# Designing a minibinder for a DUF3887 domain protein

The target is a DUF3887 domain-containing protein from Bacteroidota.

Target sequence: MKKTIIAAVAALFIGIGANAQNVNDNPATVADIVSELSQADALQFIPMYQKMLNDIESICRKENMNEDKKTAKIEDIKVEYFEKFSNVLVTTQNEVAIGTIPMEYIKTRVNK

Starting binder: MSKEEREELLKFVTENFDNELAGDNPDVSEELIDSMLDALEKVIKEEGYSGVDSLIEELRKIMKRKFRKYLKKKAAEENN

Predicted complex (target, then binder):
Amino acid sequence: MKKTIIAAVAALFIGIGANAQNVNDNPATVADIVSELSQADALQFIPMYQKMLNDIESICRKENMNEDKKTAKIEDIKVEYFEKFSNVLVTTQNEVAIGTIPMEYIKTRVNK
Amino acid sequence: MSKEEREELLKFVTENFDNELAGDNPDVSEELIDSMLDALEKVIKEEGYSGVDSLIEELRKIMKRKFRKYLKKKAAEENN
Repeated sequence: MKKTIIAAVAALFIGIGANAQNVNDNPATVADIVSELSQADALQFIPMYQKMLNDIESICRKENMNEDKKTAKIEDIKVEYFEKFSNVLVTTQNEVAIGTIPMEYIKTRVNK
Repeated sequence: MSKEEREELLKFVTENFDNELAGDNPDVSEELIDSMLDALEKVIKEEGYSGVDSLIEELRKIMKRKFRKYLKKKAAEENN
């Protein structure tokens, strides 16, 4: 399967729930990372990144957890996934992947 | 598109969609599914593959079935 198709699937699913205007900010960053990976590494990375976003969103949805505790849990998730991503990303790519998590978009989605 | 490539893409797309449903993303809708698959169809056709229409229709059926099943599960949970 060509990496162009893999990157397109990643952009669509990682950007799912983004409105049409915002789809290309974070998905473009992930697509750039994926374009630099082997096919095997890209197929491993994309599901991990999607799962990370879902885990973060799940924390944001908790009604019985204050914001300080949510922040701490989200940082724990980032640390966990930084380690997991290190198997397929170089450090600079990994820092970009963690640093560009669309937190504002996720929080907006939770409040819908 | 080869049989192997078709099966690989079906698995990859459906696994990513399962993850979106597991994350309870409220923006998922049948309209979003259609829009995503139209975009995916365009990309695959631009890569020169054949048999794309049947692949996209199979994905549409699978994803909509999974989404409708997910909605029934959520409705049942609200009644607890």

Nothing here has been made or tested; all structures and binding effects are computed predictions.

## The end of helix 1 and the face of helix 2

Do the binder mutations G23R, in helix 1, and M36K, in helix 2, improve recognition of the target? Yes, predicted recognition improves greatly, and this design becomes the parent. The starting binder has no reliable placement. Now R23 forms salt bridges with target D25 and E57, which glycine cannot do, while K36 lies against target L12, F13 and I16. Either mutation, or both, may settle the binder.

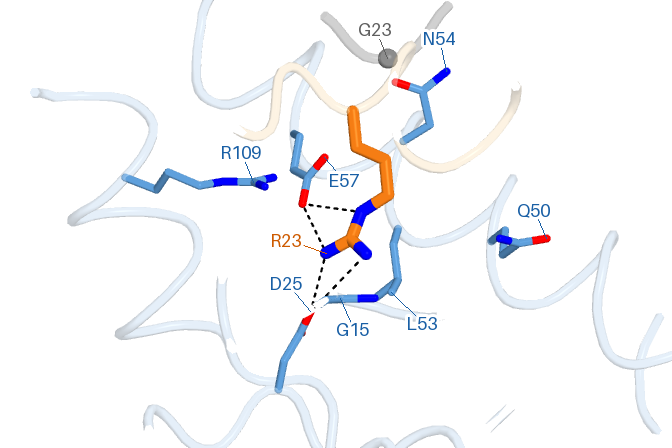
G23R near target D25, E57 and R109, with the old side chain gray, the new one orange and target residues blue. Only one of the repeated predictions is pictured each time, with dashes for its possible hydrogen bonds; the text goes by what most predictions agree on, which may be fewer bonds.

Should we expect E20D with K36V to boost binding? No, expect a steep decline; the binder no longer docks convincingly. The parent's E20 hydrogen-bonds to target Q50 and the G15 backbone. Aspartate may be too short for that, and valine may miss the surface that K36 covers.

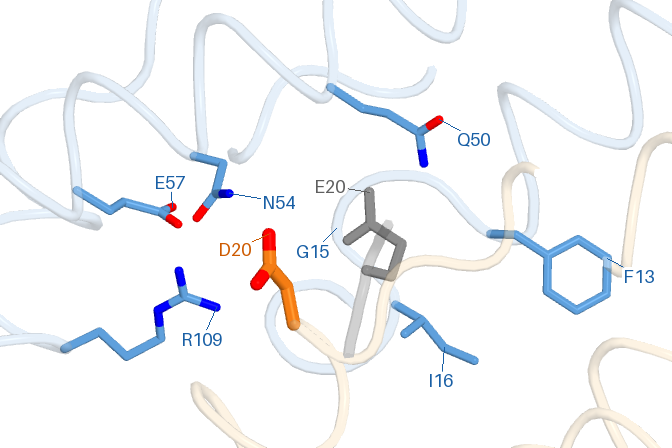
E20D laid onto the parent's pose, near target F13, G15, I16 and Q50.

## Along helix 1

How would you rate F12L, E15T and N16V together for affinity? Strongly positive, the prediction says, and all three pass into the new parent. L12 keeps phenylalanine's contacts with target I6, V9 and L43, giving up M1 and I46. V16 trades a side-chain hydrogen bond to target Q50 for packing against F13 and Q50, plausibly a better match for this greasy patch. Position 15 makes no lasting contact before or after.

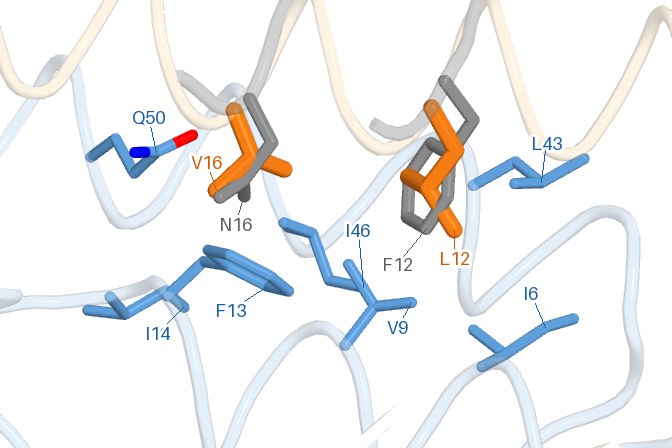
F12L and N16V among target I6, V9, F13, L43 and Q50.

If V13I, V16L and E47D were adopted, would they be worth keeping? Not especially; predicted binding barely changes, so the parent stays. I13 meets target V9 and F13 as valine does, and L16 adds target I46. In helix 2, D47 loses the salt bridge to target K2 but hydrogen-bonds to T4. These conservative swaps may be tolerated, or may offset each other.

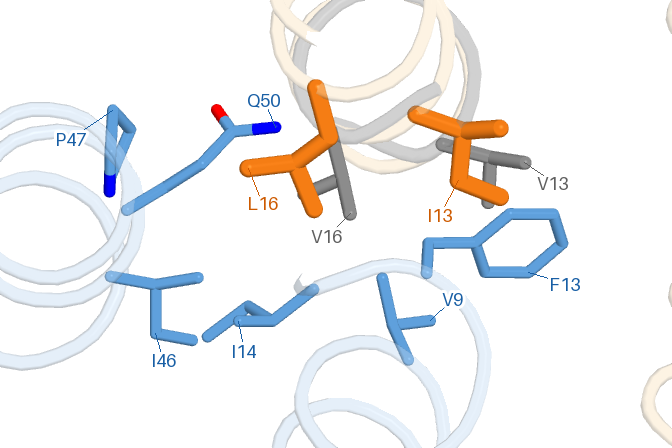
V16L and V13I beside target V9, F13, I46 and Q50.

Does combining T15K, V16S and D53E improve recognition? No, modelled recognition is much worse. S16 retains the backbone hydrogen bond to target Q50 but loses valine's packing against F13 and Q50. K15 only grazes target P47, and position 53, in helix 3, has no stable contact, so the lost packing is the likeliest cause.

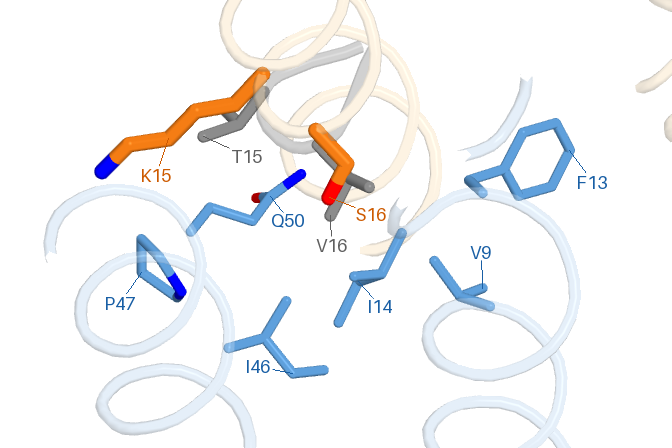
V16S and T15K near target F13, P47 and Q50.

Is a boost likely from E8H with L9Y? No, expect essentially no change, and neither is kept. H8 exchanges a hydrogen bond to target Q39 for contact with M1. Y9 preserves leucine's contacts with target M1 and I5 and adds a hydrogen bond to the K2 backbone. Gains and losses may balance.

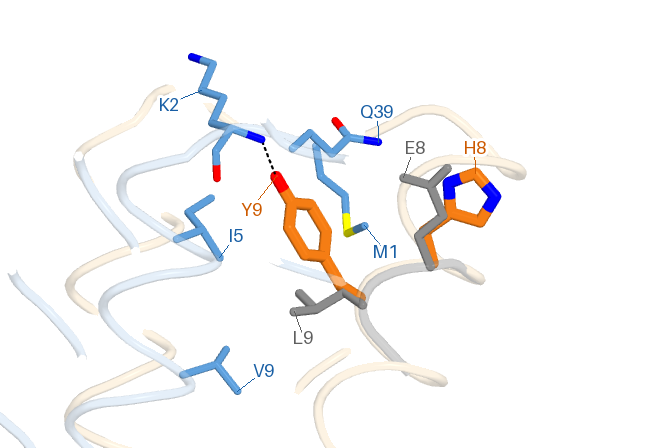
L9Y and E8H near target M1, K2, I5 and Q39.

Is V16N with S54D positive, negative or null for affinity? Strongly negative, by prediction. Asparagine still touches target Q50 but leaves F13, while binder position 54 stays off the interface. As with serine, a polar side chain seems a poor substitute at position 16.

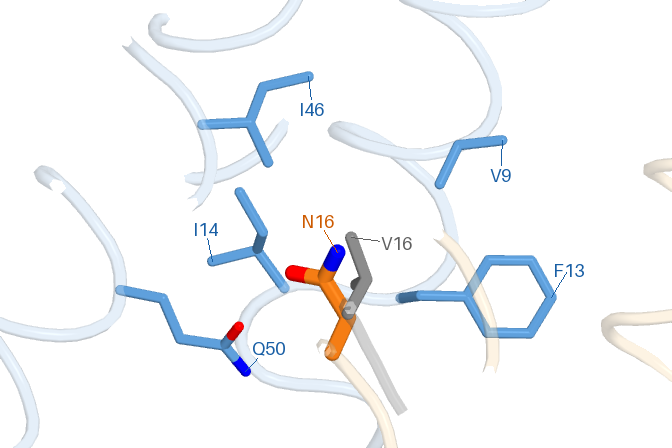
V16N beside target F13, I14 and Q50.

Would E8L, E20A and V28K be worth adopting? No, computed binding declines. L8 swaps the bond to target Q39 for contact with M1 and L43, and K28, in a loop, rests more fully on target I16 and G17. Alanine, however, cannot make E20's hydrogen bonds to target Q50 and G15, a loss that may outweigh the added packing.

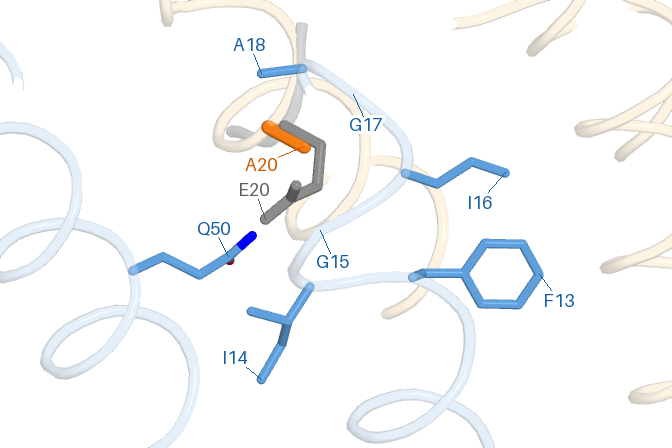
E20A near target I14, G15, I16 and Q50.

## Around the target's N-terminus

Do L9W and E47W confer better recognition? No, predicted recognition worsens sharply, and no dependable binding mode remains. In the parent, L9 sits against target M1 and I5, and E47 pairs with target K2. Tryptophans may be too bulky here, and E47W also removes the complementary charge.

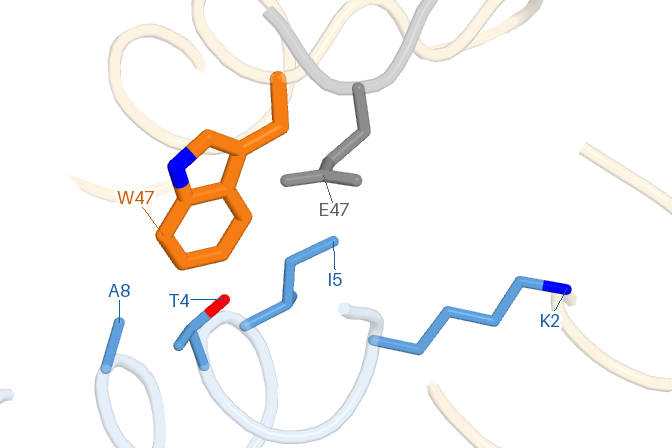
E47W near target K2, T4, I5 and A8.

Should we expect tighter binding from L9V, F17K and A22V? No, expect a large drop. The shorter V9 keeps target M1 but loses I5, and binder positions 17 and 22 lose their glancing contacts with target I16 and N54. The binder also shifts, and its E20 lets go of the target's G15 backbone, so the cause is hard to assign.

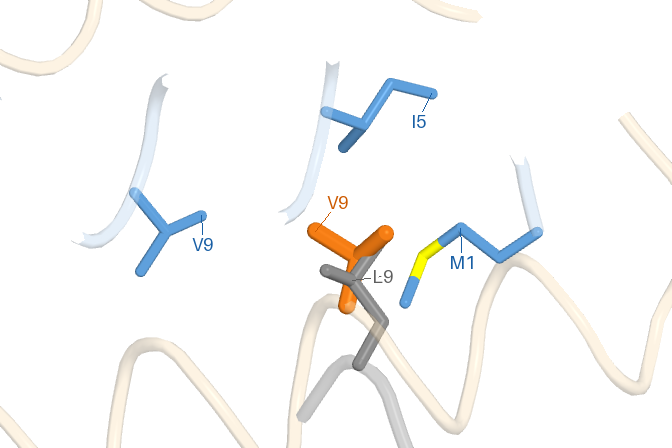
L9V beside target M1, I5 and V9.

## The patch around target Q50 and E57

How do V16S, A22T and R23H rate for affinity? The prediction is strongly negative. H23 stays against target N54 but lacks arginine's salt bridges to D25 and E57. S16 again gives up target F13, and T22 finds no steady partner. Both lost charge pairing and lost packing could contribute.

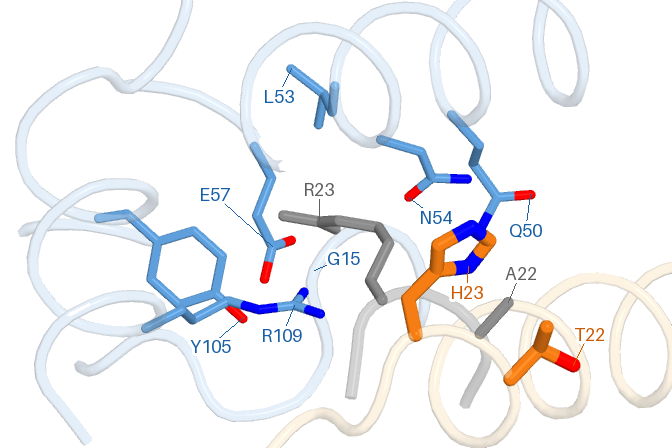
R23H and A22T near target N54, E57 and R109.

Would V16I with R23E be worth keeping? No, modelled binding falls. I16 extends valine's contacts to target I14 and I46. E23 gains a salt bridge with target R109, but loses those to D25 and E57 and puts a negative charge beside E57. The patch holds both charges, yet seems to prefer a positive partner.

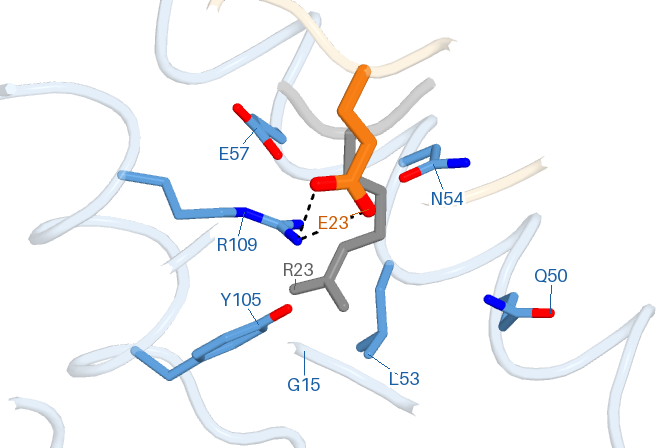
R23E among target N54, E57 and R109.

## The edges of the interface

Does E8F with I44K improve recognition? No, computed recognition worsens. F8 replaces a hydrogen bond to target Q39 with packing against I6, Q39, A42 and L43. Meanwhile K44 abandons isoleucine's contact with target I5, the binder moves, and its L12 loses target I6 and V9. The new peripheral contacts may not repay the central ones lost.

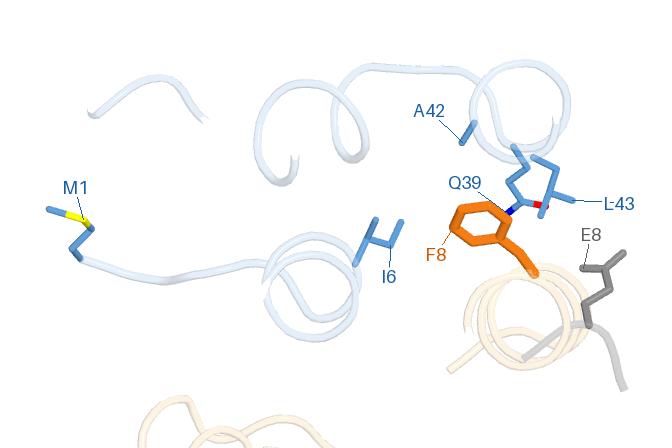
E8F beside target I6, Q39, A42 and L43.

Should D27E with L32S boost binding? Yes, a boost is predicted, and this design becomes the parent. In the loop, E27 keeps the salt bridge to target K112 but leaves G17, while S32 in helix 2 gives up target I16. These local contacts do not explain the gain. Helix 1 may seat better, since binder E5 now bonds to the target's M1 backbone, and binder E8 and L12 reach target L43 and I46, respectively, though other contacts are lost.

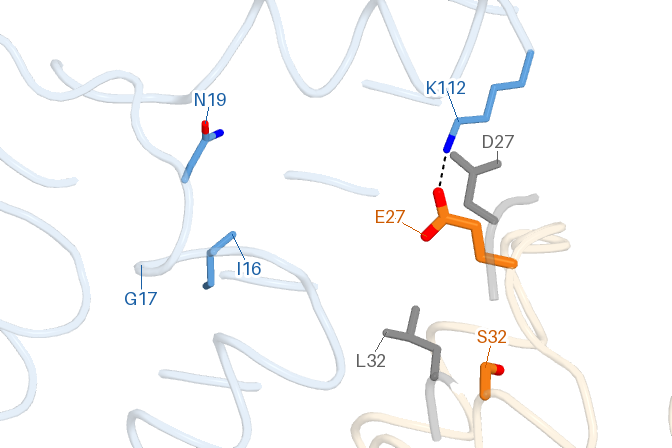
D27E and L32S near target I16, G17 and K112.

Are E5Q and T15L together positive, negative or null for affinity? Negative, as modelled. Q5 loses glutamate's packing and hydrogen bond with target M1. L15 touches target P47, as threonine now does in the parent, but binder L12 loses target I46 and P47. Losing the hold on M1 may loosen this end of helix 1.

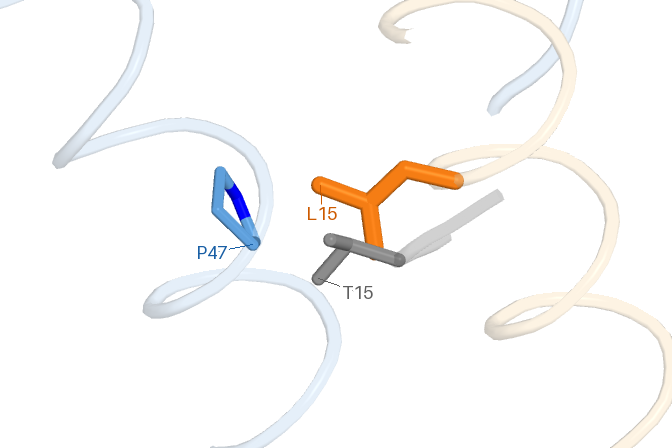
T15L beside target P47.

If E20D and Y49R were adopted, would they earn their place? No, predicted binding falls steeply. D20 only brushes target Q50, where glutamate makes a hydrogen bond. In the loop after helix 2, R49 loses tyrosine's bond to the target's K2 backbone and its close fit against K2 and I5. Either loss could matter.

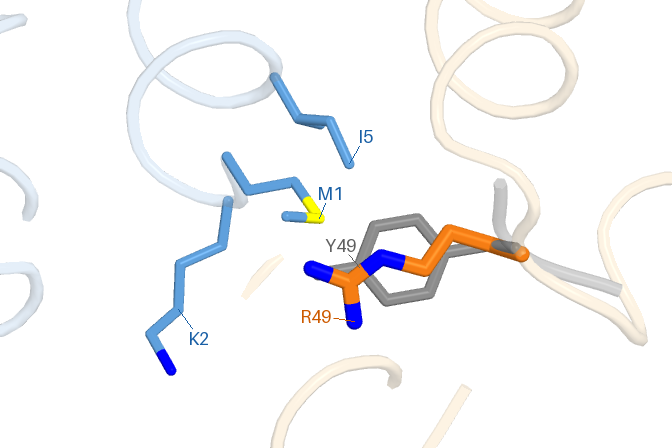
Y49R near target M1, K2 and I5.

## The interface as a whole

The best design carries F12L, E15T, N16V, G23R, D27E, L32S and M36K. It is predicted to bind far better than the start, with a confidently modelled interface.

Final binder: MSKEEREELLKLVTTVFDNELARDNPEVSEESIDSKLDALEKVIKEEGYSGVDSLIEELRKIMKRKFRKYLKKKAAEENN

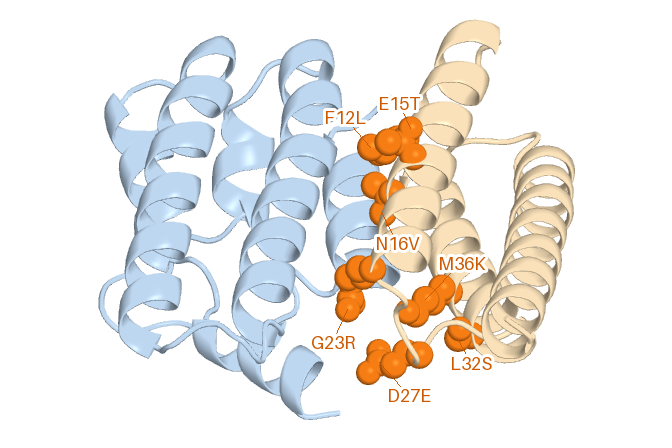
The final complex, with the target pale blue, the binder pale orange and side chains that differ from the start as orange spheres.

What does this target want? Every design changes several residues, so preferences at single positions are inferences. The predictions favor a hydrophobic face on helix 1, with binder L9, L12, V13 and V16 covering target I5, I6, V9, F13, I14, L43 and I46. From helix 2, L37, L40, I44 and the long chain of K36 extend that cover along the target's first helix.

Around this face, they favor polar side chains with reach: arginine at binder position 23 for target E57, glutamate at 20 for target Q50, an acid at 27 for target K112, and binder E5, E47 and Y49 for the target's N-terminus.

They disfavor designs with serine or asparagine at binder position 16, a shortened side chain at 20, histidine or glutamate at 23, lysine at 44, or paired tryptophans at 9 and 47. Extra contacts at the rim appear to be a poor trade for the central packing or the polar bonds that frame it.